Student: The target is archease from a Nitrososphaerales archaeon, possibly just one domain of it.
Target sequence: MSQVRYRMLEHMTDAYIEAYGRDLNEAYSNAAYALTDTVVDIEKVYTEFSKVIEVQGYDLLNLLYNWLEAVLLEMQVEQNVYRAFSTTVSKDDEQWVLRAECFGEKFLAEKHHPKVEVKAVTYHLMEVFQEGNRFVLRFLLDL
Starting binder, a 68-residue minibinder: VSEEELSPEERERKRAIYFRQAVKIAKHLYKKGYSEEDILTAIYYYLKVAFGGGSFFLFFSFFLPKLQ

This is the structural model for those sequences.
Amino acid sequence: MSQVRYRMLEHMTDAYIEAYGRDLNEAYSNAAYALTDTVVDIEKVYTEFSKVIEVQGYDLLNLLYNWLEAVLLEMQVEQNVYRAFSTTVSKDDEQWVLRAECFGEKFLAEKHHPKVEVKAVTYHLMEVFQEGNRFVLRFLLDL
Amino acid sequence: VSEEELSPEERERKRAIYFRQAVKIAKHLYKKGYSEEDILTAIYYYLKVAFGGGSFFLFFSFFLPKLQ
């Protein structure tokens, strides 16, 4: 019941996603998982290599935007698709920092079965909030 | 995903988003050492897909030489 990583919300033209976590680390990992699963069949992605990605943000919304954009650029430009994300979200003196070890492989259309192309991550309808004992991240992906 | 169902204001906002994303792609490619010609080609096709619908992800693997 509380094991769901994300769900799709109703939206007319774009992918509107709600991702969950018991802490910020898990929530931000599941957000990247949801983005990836929107583009490809993430269950078909193997963990052939890993790459470290680090982003910063002046608040949690900016951090989420920068994180998802970095993952999107990995797919759009590097043709890297990731199966798993080991994230650490922390705040230093001035800003939030996310460091992630991302495990995946190079994109192969016949293996990963592309679904839809995400054109951009947007701030539109983006939310970060706590609901009971879990964090909830909502974000819109421009399709 | 149909763009003709958007208001004029929504279409203009999406255009700004797509141009901003194209710049981010260009900066990424420039950092990786791609030529200006390759970068311009990539931006052109990104925007063509973004405005016309389709798949940029598969488009790179189909229309451009493998990006080095």
What is the site like?

Tutor: It spans a target helix carrying Glu69, Leu73, Gln76, Val77 and Glu78, a stretch from Glu117 to Thr122, and nearby Asp14 and Asp142. All structures and effects here are computed, and none has been checked by experiment. Each variant is built on the best design so far and compared with it.

Student: Take Tyr46Thr/Gly54Asp. Binder Tyr46 hydrogen-bonds to the backbone of target Lys119, while Gly54 has no lasting partner.

Tutor: Predicted affinity falls sharply, and the binder cannot be placed reliably. Threonine is probably too short to reach that backbone, though aspartate may also disturb the binder's loop.

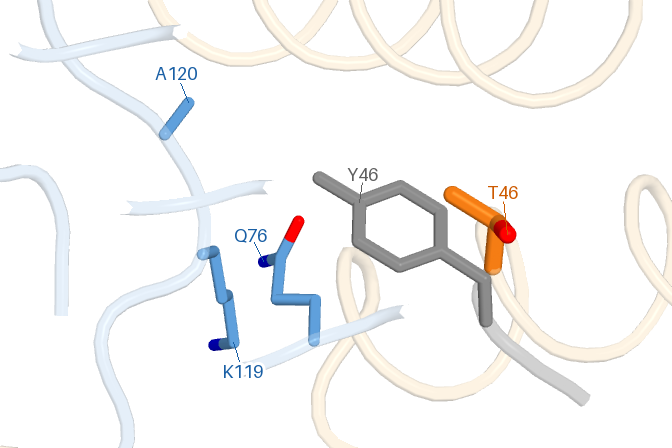
Tyr46Thr near target Gln76, Lys119 and Ala120, with the old side chain gray, the new one orange and target residues blue. Dashes in these pictures mark polar contacts in a single prediction; the discussion ignores those that don't recur across predictions.

Student: What about Leu6Ser/Ile17His? Binder Leu6 grazes target Thr13, and Ile17 rests against target Thr122.

Tutor: This variant is predicted to bind more weakly, with no dependable placement. Histidine may fit poorly where a branched, nonpolar side chain sat.

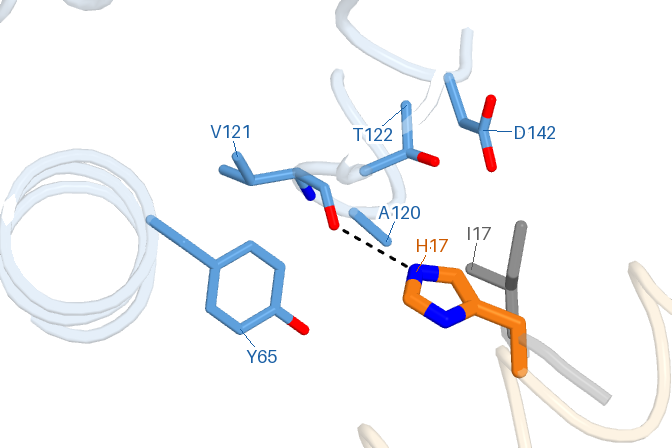
Ile17His near target Val121, Thr122 and Asp142.

Student: In Arg13Leu/Lys14Met, binder Arg13 starts against target His124, and Lys14 forms salt bridges with target Asp14 and Asp142.

Tutor: The pair is predicted to destabilize the complex. Neither replacement keeps a partner, plausibly because purely nonpolar side chains offer little to this acidic patch.

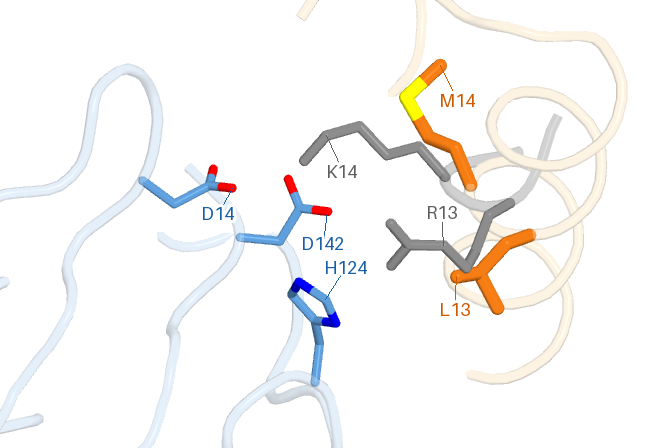
Arg13Leu/Lys14Met beside target Asp14, His124 and Asp142.

Student: And Leu6Gln/Gly53Tyr/Gly54Lys? Binder Leu6 and Gly53 only brush target Thr13 and Lys119, respectively, and Gly54 is free.

Tutor: Predicted affinity is about level. None of the new side chains engages the target, so the starting design stays.

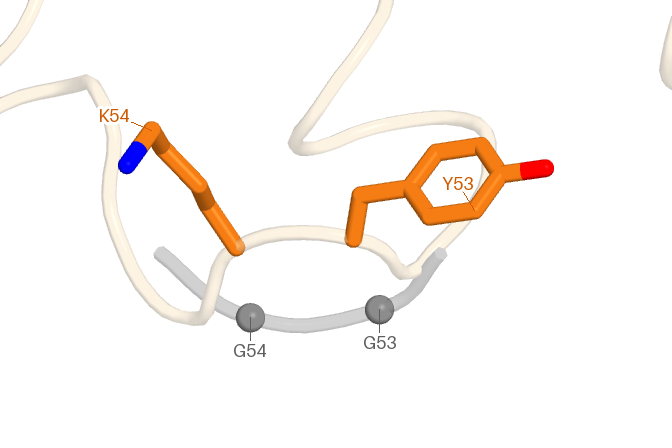
Gly53Tyr/Gly54Lys, with the old binder laid onto the new pose and no target residue close enough to draw.

Student: How does Tyr18Asn/Lys24His/Ser55Asn fare? Binder Tyr18 lies against target Lys119 and hydrogen-bonds to Asp142. Binder Lys24 pairs with target Glu69, and Ser55 hydrogen-bonds to target Glu117.

Tutor: It is predicted to bind about as tightly. Asn18 hardly reaches its partners, and Asn55 touches Glu117 without the bond. His24 stays against Glu69 and hydrogen-bonds to target Tyr65, so gains may offset losses.

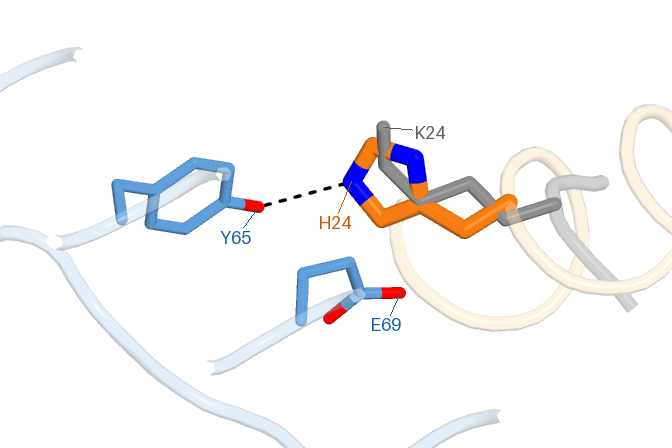
Lys24His beside target Tyr65 and Glu69.

Student: Lys14Tyr/Tyr18Glu changes both binder residues that bond to target Asp142.

Tutor: Predicted affinity hardly moves. Tyr14 lies against both target aspartates and hydrogen-bonds to Asp14, suggesting that charge is optional there. Glu18 forms a salt bridge with target Lys119, perhaps offset by repulsion from Asp142.

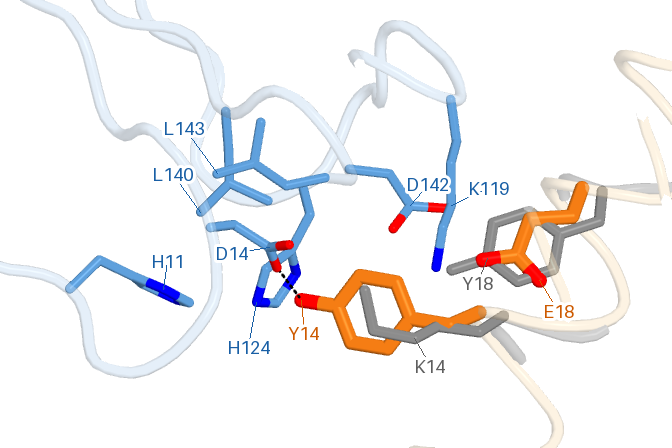
Lys14Tyr/Tyr18Glu near target Asp14, Lys119 and Asp142.

Student: Consider Ile25Val/Lys32Glu/Phe57Leu. Binder Ile25 touches target Val77, Lys32 pairs with target Glu78, and the Phe57 backbone hydrogen-bonds to target Glu117.

Tutor: Together they are predicted to destabilize the complex. Val25 still touches Val77, but Glu32 puts a negative charge beside Glu78, a likely cost. Leu57 also loses the backbone bond, settling against target Val39 and Phe107.

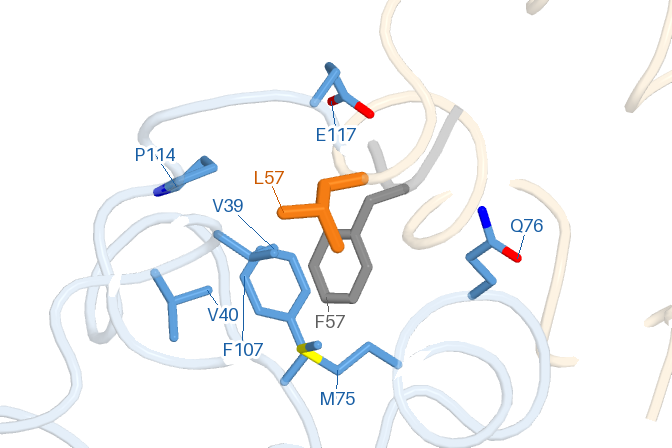
Phe57Leu near target Val39, Phe107 and Glu117.

Student: What of Gln21His/Phe57Thr? Binder Gln21 hydrogen-bonds to target Gln76 and touches Ala120, while binder Phe57 has that backbone bond.

Tutor: Predicted affinity rises, making this the best design so far. His21 keeps both partners and adds target Leu72 and Leu73, while Thr57 retains the backbone bond. Binder Arg20 also gains a hydrogen bond to target Tyr65. The ring may fill the space better, though neither swap is tested alone.

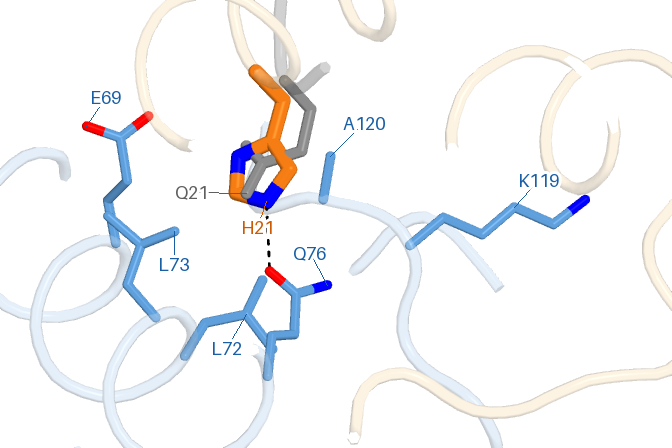
Gln21His among target Leu72, Leu73, Gln76 and Ala120.

Student: Then Ile17Phe/Ser55Glu? Binder Ile17 meets target Thr122, and Ser55 now just skims target Glu117.

Tutor: The variant is predicted to bind far more weakly, and its position is uncertain. Phenylalanine could crowd Thr122, or the added glutamate could repel Glu117.

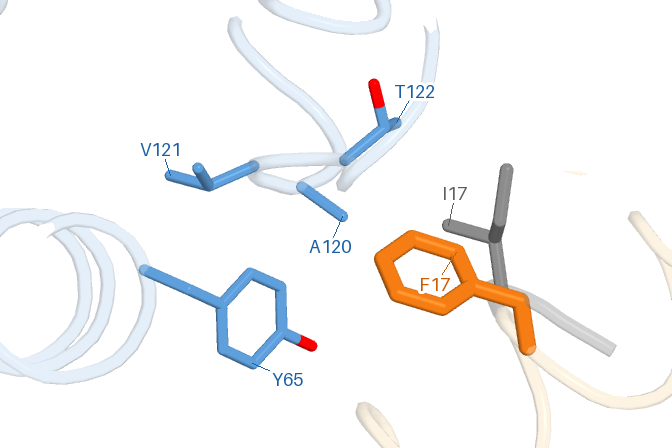
Ile17Phe near target Ala120, Val121 and Thr122.

Student: With Leu58Ile/Phe59Arg, binder Leu58 begins against target Val39 and Glu117, and Phe59 among target Val40, Met75, Val81 and Phe107.

Tutor: Predicted affinity falls. Both positions lose their partners, and binder Arg20 loses its bond to target Tyr65. Arginine's charge probably suits that greasy patch poorly.

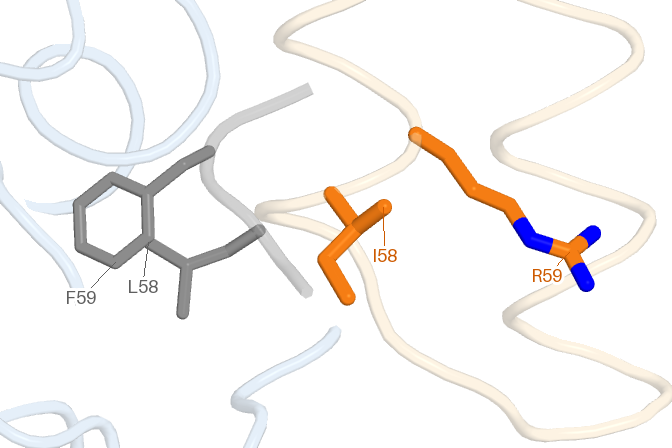
Leu58Ile/Phe59Arg, with the old binder overlaid on the new pose and no target residue near enough to show.

Student: How about Tyr18Trp/Ala50Val/Phe56Leu? Binder Tyr18 contacts target Lys119 and Asp142. The backbones of binder Ala50 and Phe56 hydrogen-bond to target Lys119 and Glu117, respectively.

Tutor: These swaps are predicted to stabilize the complex greatly, and all carry forward. Trp18 preserves the hydrogen bond to Asp142, and all three new side chains lie against Lys119, with Leu56 also touching Glu117. Enclosing the lysine's long hydrocarbon stem may explain the shared gain.

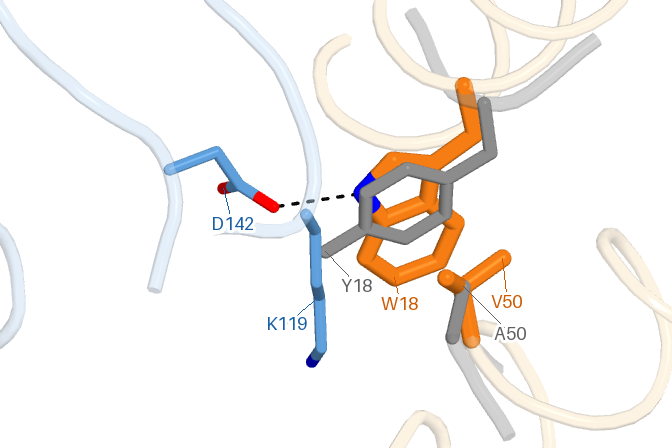
Tyr18Trp/Ala50Val beside target Lys119 and Asp142.

Student: And Ile17Phe/Phe60Tyr? Binder Ile17 still adjoins target Thr122, and Phe60 covers target Gln76 and Val77.

Tutor: Predicted affinity falls steeply, with no trustworthy placement. Both variants containing Phe17 fare this way, which casts suspicion on that ring without isolating it.

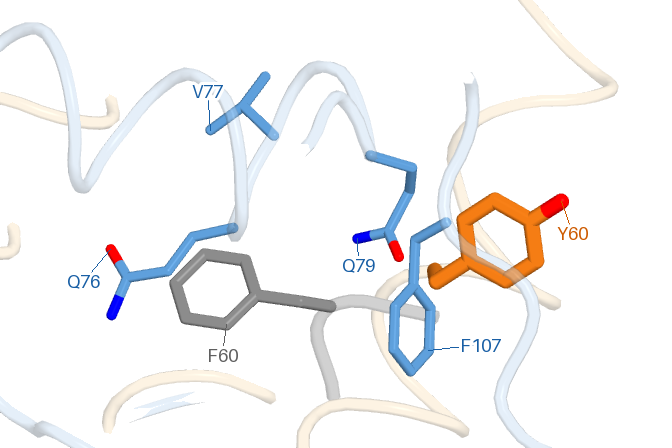
Phe60Tyr near target Gln76, Val77, Gln79 and Phe107.

Student: What happens with His28Arg/Phe62Glu? Binder His28 touches target Leu73 and Val77 and hydrogen-bonds to Glu78. Binder Phe62 has no regular partner.

Tutor: This one is predicted to bind more tightly and becomes the best design so far. Arg28 keeps the nonpolar contacts, forms salt bridges with target Glu74 and Glu78, and hydrogen-bonds to the target's Ala70 backbone. Those bonds likely outweigh repulsion from target Lys51. Binder Arg20 and Lys24 also pair with target Glu69. Glu62 makes no contact, so its share is unclear.

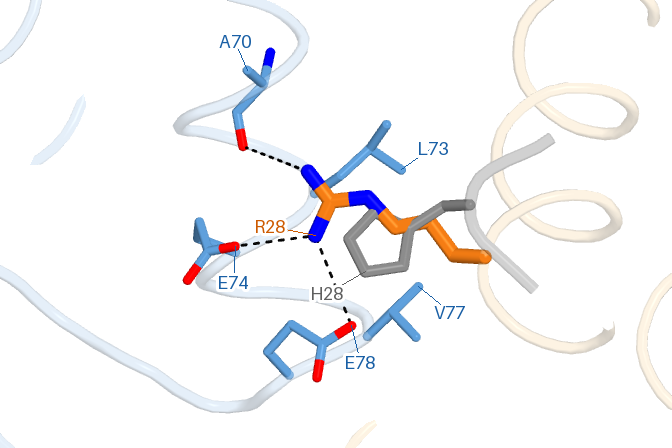
His28Arg among target Ala70, Leu73, Glu74, Val77 and Glu78.

Student: Leu6Lys/Arg28Tyr/Phe60Tyr replaces that arginine, along with binder Leu6, which grazes target Thr13, and Phe60, which covers target Gln76 and Val77.

Tutor: The combination is predicted to destabilize the complex. Lys6 finds no partner, Tyr28 hydrogen-bonds to target Lys51, Glu74 and Glu78, and Tyr60 to Gln76. These neutral bonds may not repay the salt bridges lost at position 28 and at target Glu69.

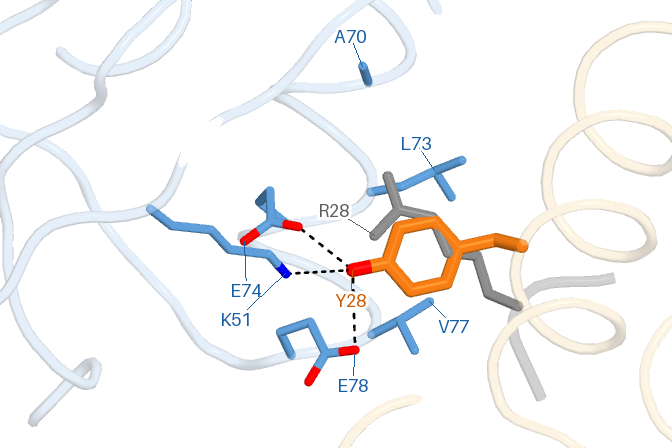
Arg28Tyr near target Lys51, Glu74 and Glu78.

Student: What about Ile17Thr/Arg20Pro? Binder Ile17 sits on target Thr122, while Arg20 bonds to target Tyr65 and Glu69.

Tutor: It is predicted to bind much more weakly. The binder shifts, and neither new residue holds the target. Proline lacks a backbone amide hydrogen and probably distorts the first helix, besides removing the arginine's bonds.

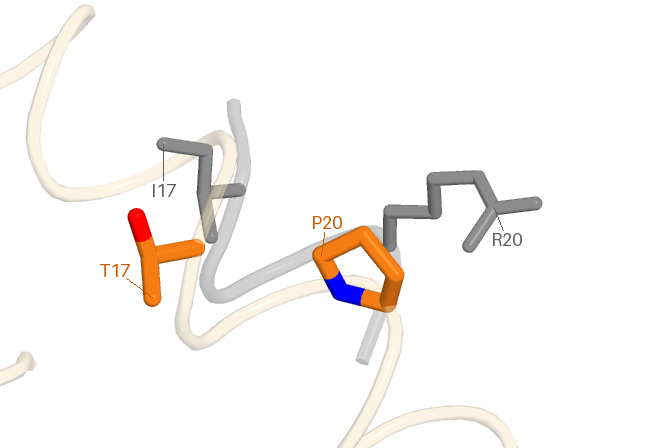
Ile17Thr/Arg20Pro, with the old binder laid onto the new pose and no target residue within drawing range.

Student: For Lys24Ile/Ser61Val, binder Lys24 touches target Leu73 and forms a salt bridge with Glu69. Binder Ser61 brushes target Gln79.

Tutor: Predicted affinity falls. Ile24 touches the same residues and Val61 reaches target Phe107, but binder positions 20 and 24 both lose their salt bridges to Glu69. Unlike the earlier histidine, isoleucine offers no hydrogen bond in exchange, which may matter.

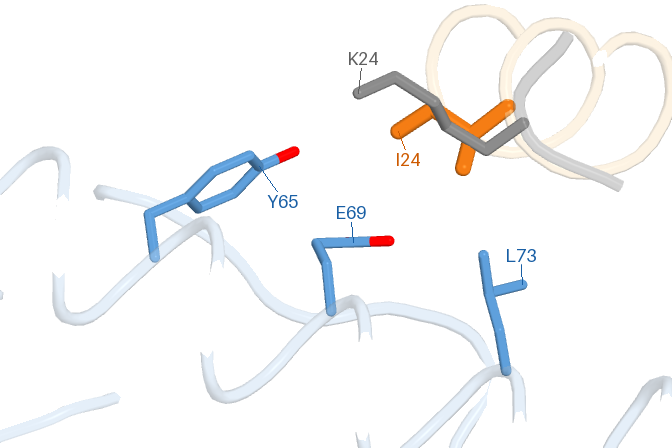
Lys24Ile near target Tyr65, Glu69 and Leu73.

Student: And Ile25Glu/Gly54Met? Binder Ile25 rests on target Val77, and Gly54 skims target Glu117.

Tutor: They are predicted to destabilize the complex severely, leaving the binder's position unresolved. Burying a charge against valine is the likelier problem, since an earlier variant tolerates a long side chain at position 54.

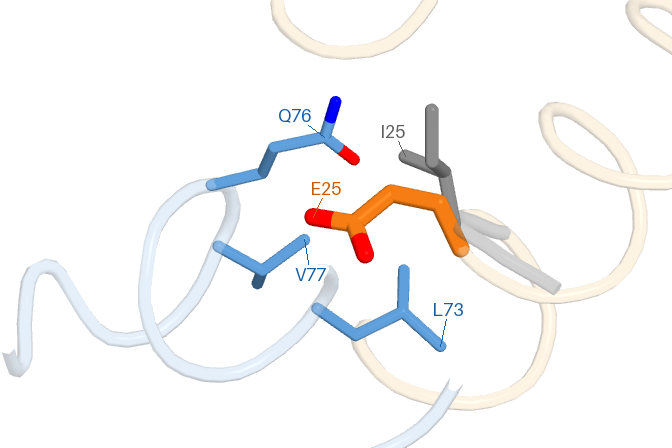
Ile25Glu near target Leu73, Gln76 and Val77, with the variant laid onto the earlier design's pose.

Student: Which design comes out best overall?

Tutor: The one carrying Tyr18Trp/Gln21His/His28Arg/Ala50Val/Phe56Leu/Phe57Thr/Phe62Glu. It is predicted to bind far more tightly than the start, with a confidently modelled interface.
Final sequence: VSEEELSPEERERKRAIWFRHAVKIAKRLYKKGYSEEDILTAIYYYLKVVFGGGSLTLFFSEFLPKLQ

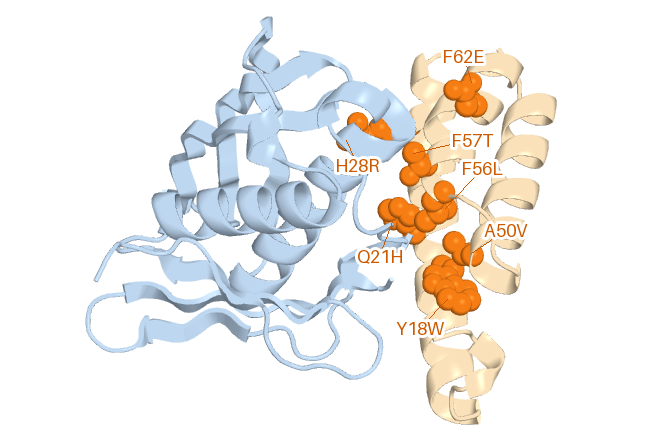
The whole final complex, with the target pale blue, the binder pale orange and side chains that differ from the start as orange spheres.

Student: So what does this target want from a binder?

Tutor: The predictions favor positive side chains at binder positions 20, 24, 28 and 32, facing the target's glutamate-rich helix, and lysine or tyrosine at 14, facing its aspartates. They favor histidine at 21, bonding to target Gln76 among the leucines, and nonpolar residues at 25 and 60 against target Val77.

Around target Lys119, they favor binder Trp18, Val50 and Leu56, with Tyr46 bonding to its backbone and the binder's backbone at 56 and 57 holding target Glu117. Binder Ile17 is worth keeping, since every variant replacing it is predicted to bind more weakly.

They disfavor acids at binder positions 25 and 32, arginine at 59 and proline within the first helix. Because swaps always come in groups, each single-position preference remains an inference.